# Mutating a minibinder against a metal-dependent transcriptional regulator

The target was a metal-dependent transcriptional regulator from Methanomicrobiales, or possibly one domain of it.

Target sequence: MQSGEEEVSPRKAEYLKYILESEGCVKTTDIAHNFGISPSTGTKAIREMAEAGLLFHTPYAGAILTEKGEHIAQFIQRRHRILALLLSHYGFTPGEACAEVKRFEHHVSRDAVNRICASLGHPMMSVCGRIKHEEGCCIESTE

Starting binder sequence: MKKEPAVELVSVLMEDFKKLPSGEAPAVKKLMEKLDEVKGKKVTKEDFEEIMNLMLELVKEVPPEYQSFAALMAMILIDAEKQ

The predicted pose of the binder on its target:
């Protein structure tokens, strides 16, 4: 059982972000419908994430983010929004920036994201939504 | 972004990039060697031009699925050159 808990595939990262944006809870079928995949593929992904401690999975109530899952989802959302803001400075429209970032964002480390955040002046808003900074981030104190 | 912070950011991003399958490309090795050479030093005009040229070689070599990441790094350097 090699490191599945420390690595989140790009597809699972999209699911976690979607669940976070759905108030941390979705029905099992919502994943399949939103991402255009079979119900069995959606259920398998949810089960795998639950086994990794990212979700609580219940047969009839759906999938709910754990504290660990929420922390990871929040980073994934923050990373996306910071990278999209950076691209907007290079002339990408909001839609273009979001689409382009999805192509590579999962390769960008937390250290790189934090460095980019600082270079942009610790922004609170991206072209695709509010940036929620992490507790312990260097900008938690009001400046 | 000025040249030295831009080179530092690109160096951090290249640590992420080298972990990809495309990270074994000769252009990646050459760029990483140059970035290591200038680490912690003032970046001369000649160093910056060499880094830029190596980045452009990298953009040509990477497969399509990694071109956006390489392009981001190139844009950071191009913006810094204008400063």
């Amino acid at each position: 059982m090699q490191s599945g808990e420390e690595e989140v595939s790009p597809r699972k990262a999209e699911y976690l972000k979607y669940i976070l944006e759905s108030e941390g809870c979705v029905k099992t079928t919502d994943i399949a419908h939103n991402f255009g995949i079979s119900p069995s593929t959606g259920t398998k992904a949810i089960r795998e994430m639950a086994e990794a401690g990212l979700l609580f999975h219940t047969p009839y109530a759906g999938a709910i983010l754990t504290e660990k899952g929420e922390h990871i989802a929040q980073f994934i959302q923050r990373r996306h929004r910071i990278l999209a803001l950076l691209l907007s400075h290079y002339g990408f429209t909001p839609g273009e920036a979001c689409a382009e970032v999805k192509r590579f964002e999962h390769h960008v480390s937390r250290d790189a994201v934090n460095r980019i955040c600082a270079s942009l002046g610790h922004p609170m808003m991206s072209v695709c939504g509010r940036i929620k900074h992490e507790e312990g981030c260097c900008i938690e104190s009001t400046e | 972004m000025k040249k030295e912070p831009a080179v530092e950011l690109v160096s951090v991003l290249m640590e992420d990039f080298k972990k990809l399958p495309s990270g074994e490309a000769p252009a990646v090795k050459k760029l990483m060697e140059k970035l290591d050479e200038v680490k912690g030093k003032k970046v001369t005009k000649e160093d910056f031009e060499e880094i830029m040229n190596l980045m452009l070689e990298l953009v040509k070599e990477v497969p399509p699925e990694y071109q956006s990441f390489a392009a981001l790094m190139a844009m950071i350097l191009i913006d810094a050159e204008k400063q």

All structures and binding changes described here came from a computational model's assessment of each interface, and none was measured.

## 1. Leu13Val and Phe69Trp

The predicted effect of Leu13Val with Phe69Trp on affinity was detrimental, so the starting design remained the parent sequence, the best so far and the basis for the next mutant. Leu13, on binder helix 1, had touched target Ala112, while Phe69, on helix 4, had rested against target Phe104, His107 and Val108. The double mutant could not be placed reliably on the target. Valine may have been too short or tryptophan too bulky, but their effects could not be separated.

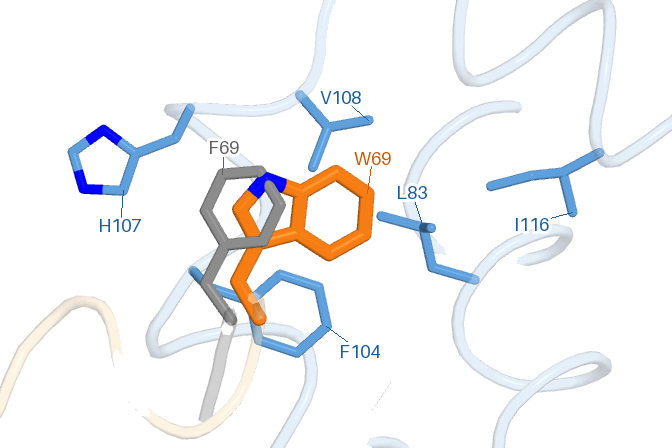
Phe69Trp, with the old side chain in gray, the new one in orange, and target Leu83, Phe104, His107, Val108 and Ile116 in blue. Each close-up shows one of several predicted models, with close polar atoms joined by dashes; the description keeps to bonds found in a majority of the models.

## 2. Asp79His

With Asp79His in place, predicted binding rose, and this mutant became the parent sequence. Both the old and the new side chain, on binder helix 4, lay against target Tyr90. Since the partner was unchanged, the gain plausibly came from chemistry: a histidine ring can sit against an aromatic ring without the cost of stripping water from a charged carboxylate.

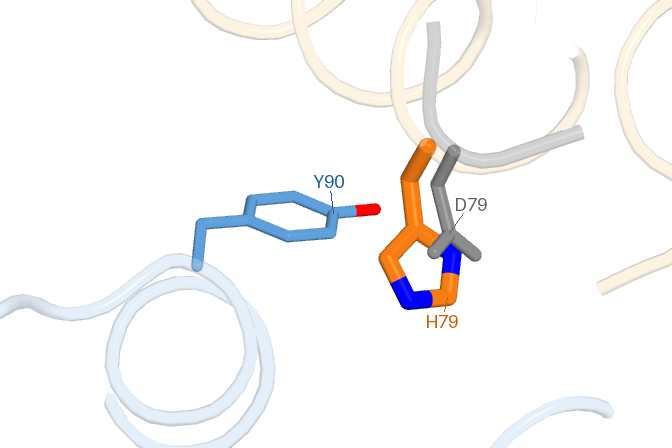
Asp79His beside target Tyr90.

## 3. Phe69Leu

For Phe69Leu, the prediction was reduced binding, and the mutation was dropped. In the parent sequence, binder Phe69 reached target Phe104 and His107, whereas leucine reached only Phe104. Hydrophobic character alone was apparently insufficient, and the longer, flat phenyl ring seemed better able to span these target side chains.

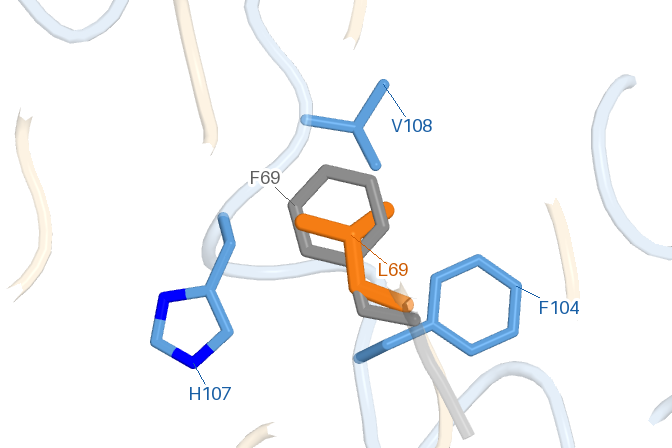
Phe69Leu with target Phe104, His107 and Val108.

## 4. Met75Phe and His79Asp

The mutant carrying Met75Phe and His79Asp was expected to bind far less tightly than the parent sequence and was discarded. On binder helix 4, Met75 had contacted target Tyr90 and Phe92, and His79 had contacted Tyr90. No dependable bound arrangement emerged afterward. Because His79Asp restored the original residue, this mutant differed from the starting design only by Met75Phe. That suggested a rigid ring fitted poorly in place of flexible methionine, adding to the cost of losing histidine.

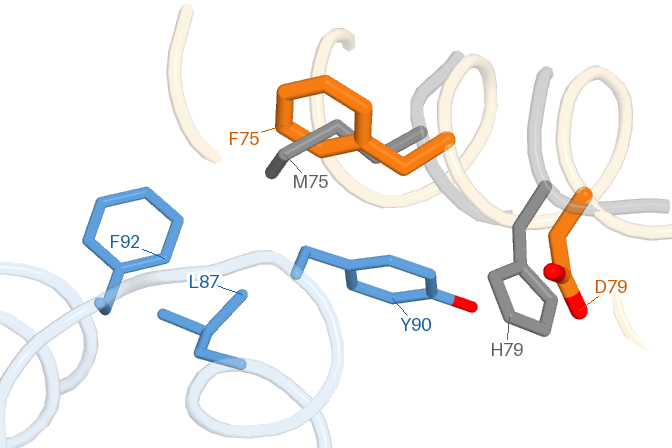
Met75Phe and His79Asp near target Leu87, Tyr90 and Phe92.

## 5. Ser68Leu

The predicted affinity of Ser68Leu sank far below that of the parent sequence, so serine stayed. Ser68, on binder helix 4, had donated a hydrogen bond to target Glu100 and nestled against Arg103 and Phe104. With leucine, the binder's position became uncertain. A larger side chain unable to hydrogen-bond was probably a poor match for this charged patch.

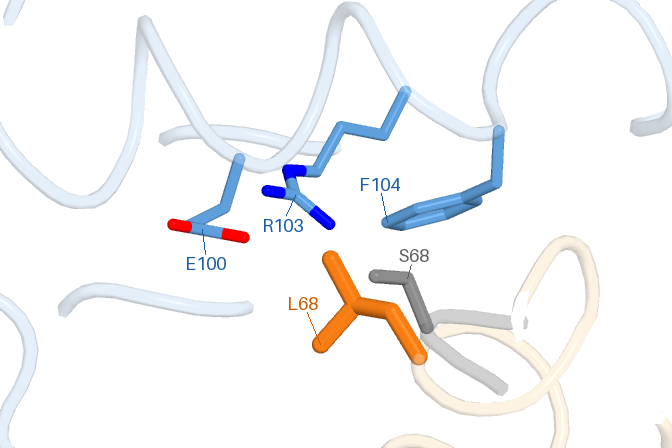
Ser68Leu with target Glu100, Arg103 and Phe104.

## 6. Leu31Ala

The Leu31Ala form of the binder was predicted to grip the target more tightly and became the parent sequence. Position 31, on binder helix 2, made no lasting target contact as either leucine or alanine. Elsewhere, binder Met1 gained a contact with target Ser119. A small adjustment within the binder was conceivable, but the contacts did not clearly explain the gain.

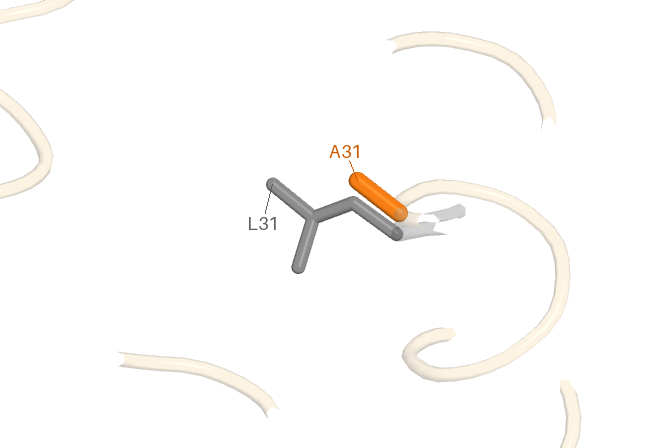
Leu31Ala, with no target residue close enough to be drawn.

## 7. Ser68Asn

The computed effect of Ser68Asn on affinity was strongly detrimental, and it was not kept. In the current parent sequence, binder Ser68 hydrogen-bonded to target Glu100 and Arg103, but the mutant gave no trustworthy complex. Asparagine is polar, yet it fared poorly just as leucine had. The site therefore seemed to depend on serine's small size or the exact placement of its hydroxyl.

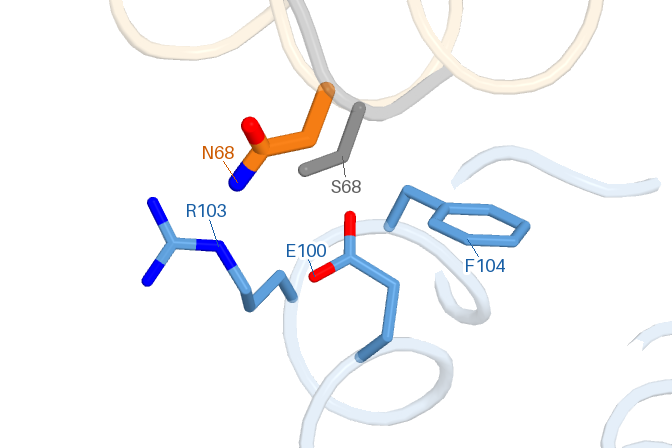
Ser68Asn with target Glu100, Arg103 and Phe104.

## 8. Asp16Ile

With Asp16Ile in place, modelled binding fell sharply, and the parent sequence stood. Asp16, on binder helix 1, had sat against target Ser109 and hydrogen-bonded to both its side chain and its backbone. Isoleucine's hydrocarbon side chain can form neither bond, which may explain why the mutant found no well-defined position on the target.

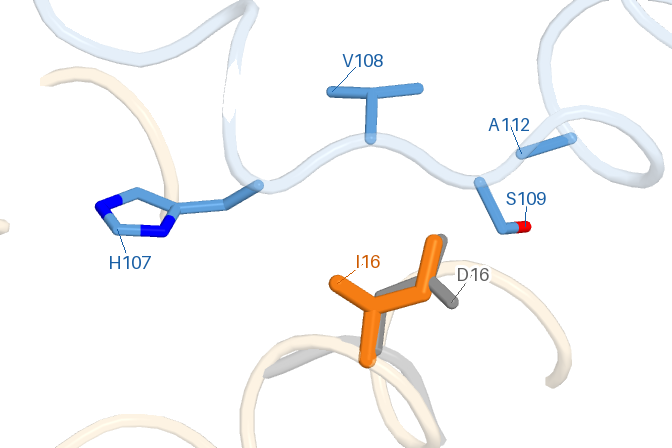
Asp16Ile laid onto the parent sequence's pose, near target His107, Val108, Ser109 and Ala112.

## 9. Lys45Glu and Leu72Phe

For Lys45Glu with Leu72Phe, the prediction was enhanced binding, and both mutations entered the parent sequence. Position 45, on binder helix 3, had no persistent target contact before or after. On helix 4, Leu72 had touched only target Phe104, whereas Phe72 also reached Leu83, Leu86, Leu87 and Ile116. The contact between binder Met1 and target Ser119 disappeared. Better filling of a hydrophobic pocket by the larger ring was an attractive explanation, although neither mutation was tested alone.

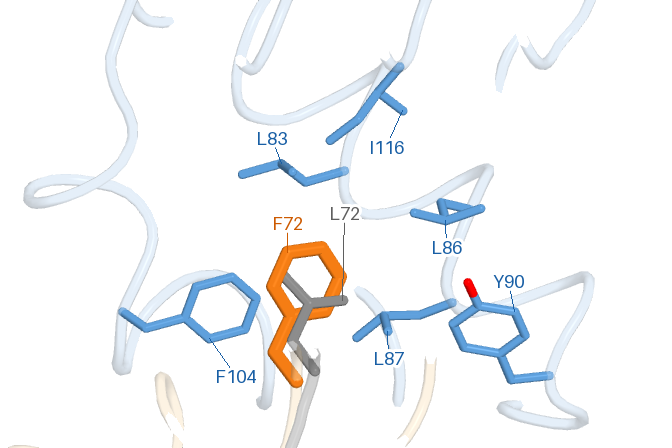
Leu72Phe among target Leu83, Leu86, Leu87, Tyr90, Phe104 and Ile116.

## 10. Leu9Phe

The Leu9Phe mutant was expected to bind much less tightly than the parent sequence and was set aside. Leu9, on binder helix 1, had leaned on target Ile116. Phenylalanine kept that contact and added Ser119, but binder Leu13, Ser68 and Phe72 lost touch with target Ala112, Phe104 and Ile116, respectively. The ring may have acted as a wedge, gaining a local contact while disturbing the wider fit.

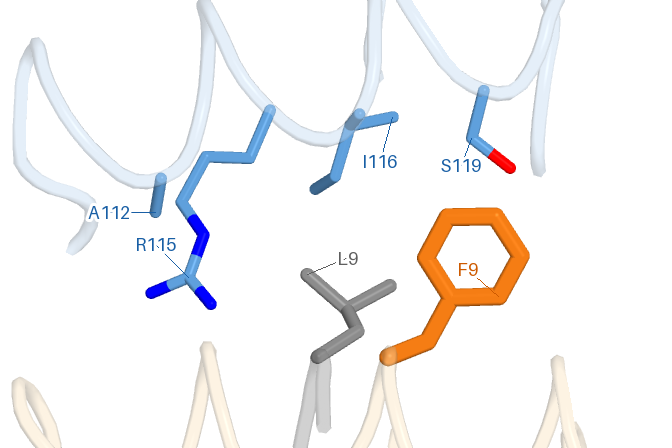
Leu9Phe with target Ala112, Arg115, Ile116 and Ser119.

## 11. Met75Leu

The predicted affinity of Met75Leu stayed about level with that of the parent sequence, which kept methionine. Leucine preserved the contacts with target Tyr90 and Phe92, although binder Phe72 no longer reached target Ile116. Position 75 thus appeared to accept another nonaromatic, hydrophobic side chain of similar size.

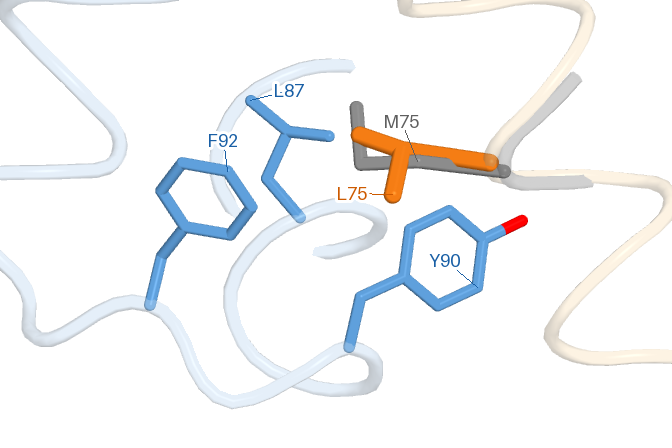
Met75Leu near target Leu87, Tyr90 and Phe92.

## 12. Ile76Tyr

The Ile76Tyr form was predicted to hold the target far less tightly and was not carried forward. Ile76, on binder helix 4, had lain against target Tyr90, while tyrosine met Leu86 instead. The long aromatic side chain probably could not occupy isoleucine's place, and it may also have brought a polar hydroxyl into greasy surroundings.

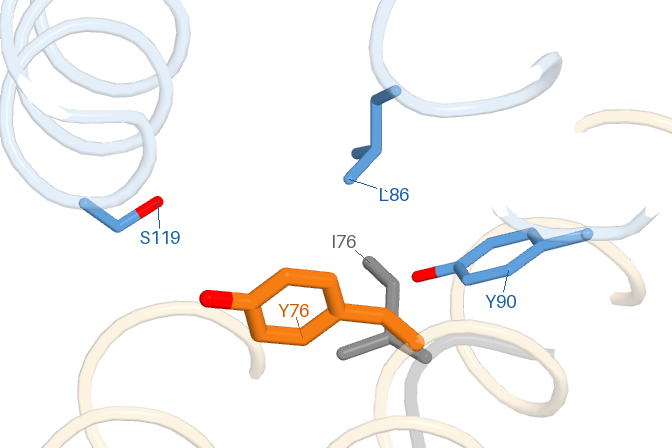
Ile76Tyr with target Leu86, Tyr90 and Ser119.

## 13. His79Lys

Essentially no effect on affinity was predicted for His79Lys, so histidine remained. Lysine still lay against target Tyr90, perhaps because its methylene chain and positive charge both suit an aromatic face better than the original aspartate did. Binder Ser68 lost its contact with target Phe104, and binder Phe72 its contact with target Ile116. Their loss at little apparent cost suggested that these contacts alone had not explained the Leu9Phe result.

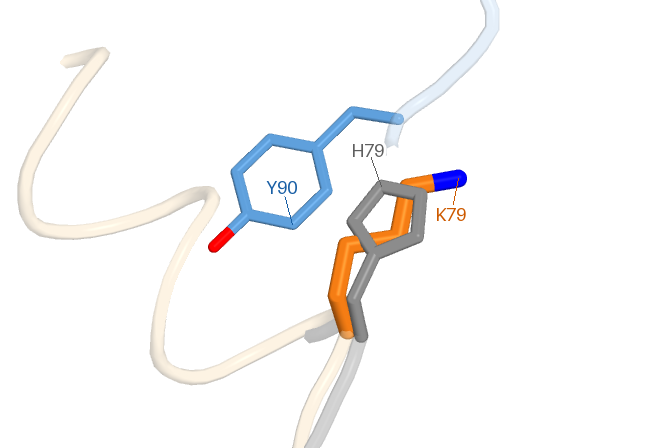
His79Lys beside target Tyr90.

## 14. Leu20Met

With Leu20Met in place, computed binding stayed roughly level, and the parent sequence was unchanged. Both side chains reached target His107 from a binder loop, while binder Phe72 again slipped away from target Ile116. Methionine presumably offered the histidine much the same nonpolar surface as leucine.

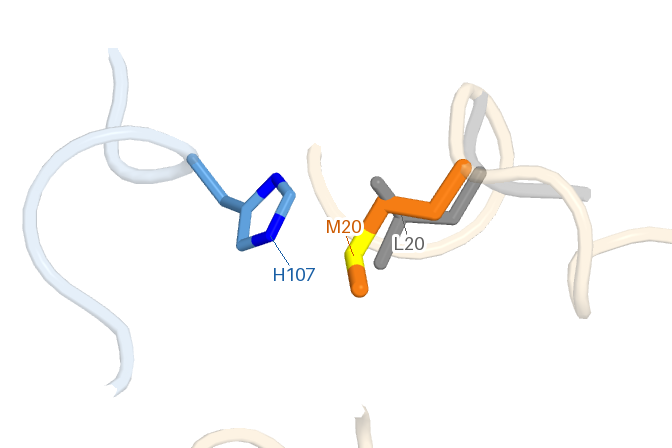
Leu20Met beside target His107.

## 15. Asp16Thr

For Asp16Thr, the prediction was greatly reduced binding, and aspartate was retained. Binder Asp16 had hydrogen-bonded to target Ser109, whereas the mutant's placement was too uncertain for contacts to be read. Threonine can form hydrogen bonds, but it is shorter, uncharged and branched near the backbone, so it probably could not reproduce the carboxylate's geometry.

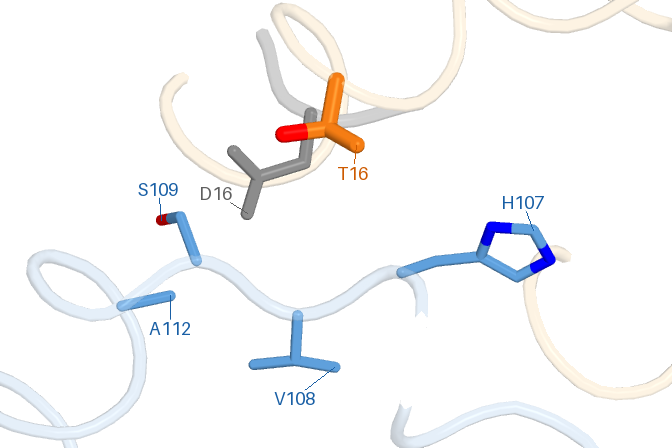
Asp16Thr near target His107, Val108, Ser109 and Ala112.

## 16. Val12Ile and Leu13Phe

The mutant carrying Val12Ile and Leu13Phe was expected to bind far more weakly than the parent sequence, and neither mutation was kept. On binder helix 1, Val12 had touched target Asp111, Ala112 and Arg115, and isoleucine lost Asp111. Phe13 exchanged leucine's contact with target Ala112 for Leu83, Leu86, Val108 and Ile116.

Binder Asp16 gained target Val108, but binder Leu9 lost target Ile116 and binder Phe72 lost target Leu83. Phe13 may have competed with Phe72 for the same pocket, although the paired mutations left the blame unassigned.

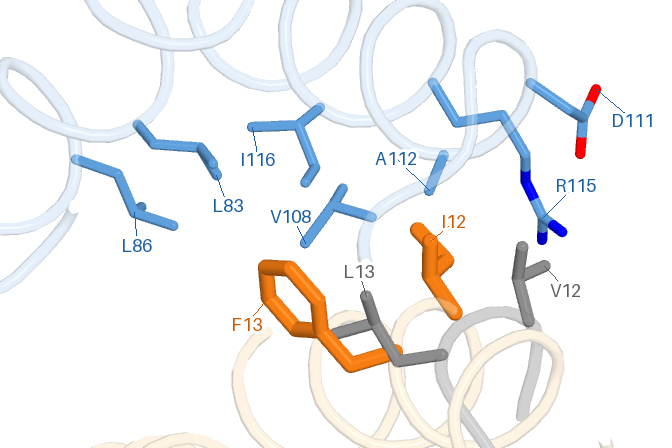
Val12Ile and Leu13Phe among target Leu83, Leu86, Val108, Asp111, Ala112, Arg115 and Ile116.

## 17. Asp16Tyr

The modelled affinity of Asp16Tyr dropped far below that of the parent sequence, and the mutation was rejected. No convincing complex replaced the one in which binder Asp16 bonded to target Ser109. Tyrosine carries its hydroxyl at the end of a bulky ring, probably too far out to serve the same partner.

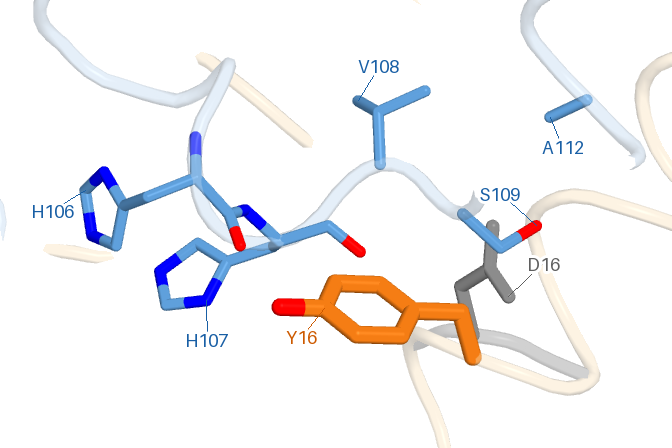
Asp16Tyr laid onto the parent sequence's pose, near target His106, His107, Val108, Ser109 and Ala112.

## 18. Asp16Ile

The Asp16Ile form, now in a background containing Glu45 and Phe72, was predicted to grip the target far less tightly and was discarded. As before, the binder could not be positioned reliably without the aspartate that bonded to target Ser109. The broader hydrophobic contacts of binder Phe72 apparently could not compensate for this polar anchor.

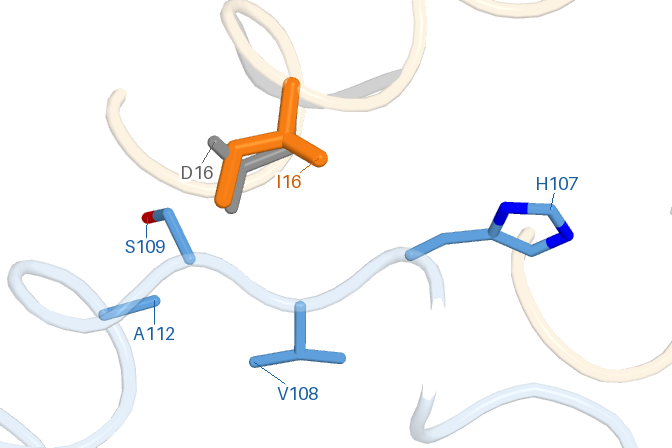
Asp16Ile superimposed on the parent sequence's pose, with target His107, Val108, Ser109 and Ala112.

## The final design and what the target wants

The best design was mutant 9, which carried Leu31Ala, Lys45Glu, Leu72Phe and Asp79His. Its predicted binding was far better than that of the starting design, and its interface was modelled with confidence.

Final binder sequence: MKKEPAVELVSVLMEDFKKLPSGEAPAVKKAMEKLDEVKGKKVTEEDFEEIMNLMLELVKEVPPEYQSFAAFMAMILIHAEKQ

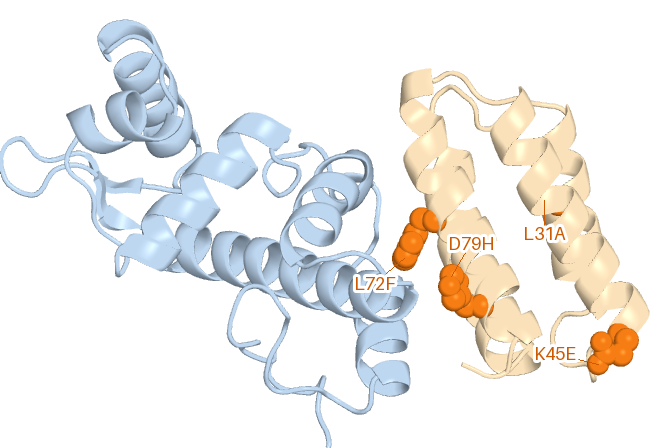
The whole final complex, with the target in pale blue, the binder in pale orange and the side chains that differ from the start as orange spheres.

The predictions favored a binder that covered the target's hydrophobic helical surface with helices 1 and 4. On helix 4, they favored phenylalanine at 69, against target Phe104, His107 and Val108. The best design also placed Phe72 among target Leu83, Leu86, Leu87, Phe104 and Ile116, though its benefit was never separated from that of Glu45. Around target Tyr90, the preferences were methionine or leucine at binder position 75, isoleucine over tyrosine at 76, and histidine or lysine over aspartate at 79.

Among the binder's polar residues, the predictions strongly favored keeping Asp16 for target Ser109 and Ser68 for target Glu100 and Arg103. Every replacement tried at either position, even a polar one, sharply lowered predicted binding. Loop position 20 accepted leucine or methionine, and alanine was favored at 31 for reasons the contacts left unclear.

On binder helix 1, the predictions favored the modest aliphatic side chains of Leu9, Val12 and Leu13. They argued against extra bulk around the central pocket: mutants with a new or larger aromatic ring at binder position 9, 13, 69, 75 or 76 all fared worse, although only those at 9 and 76 were single mutations of the parent sequence.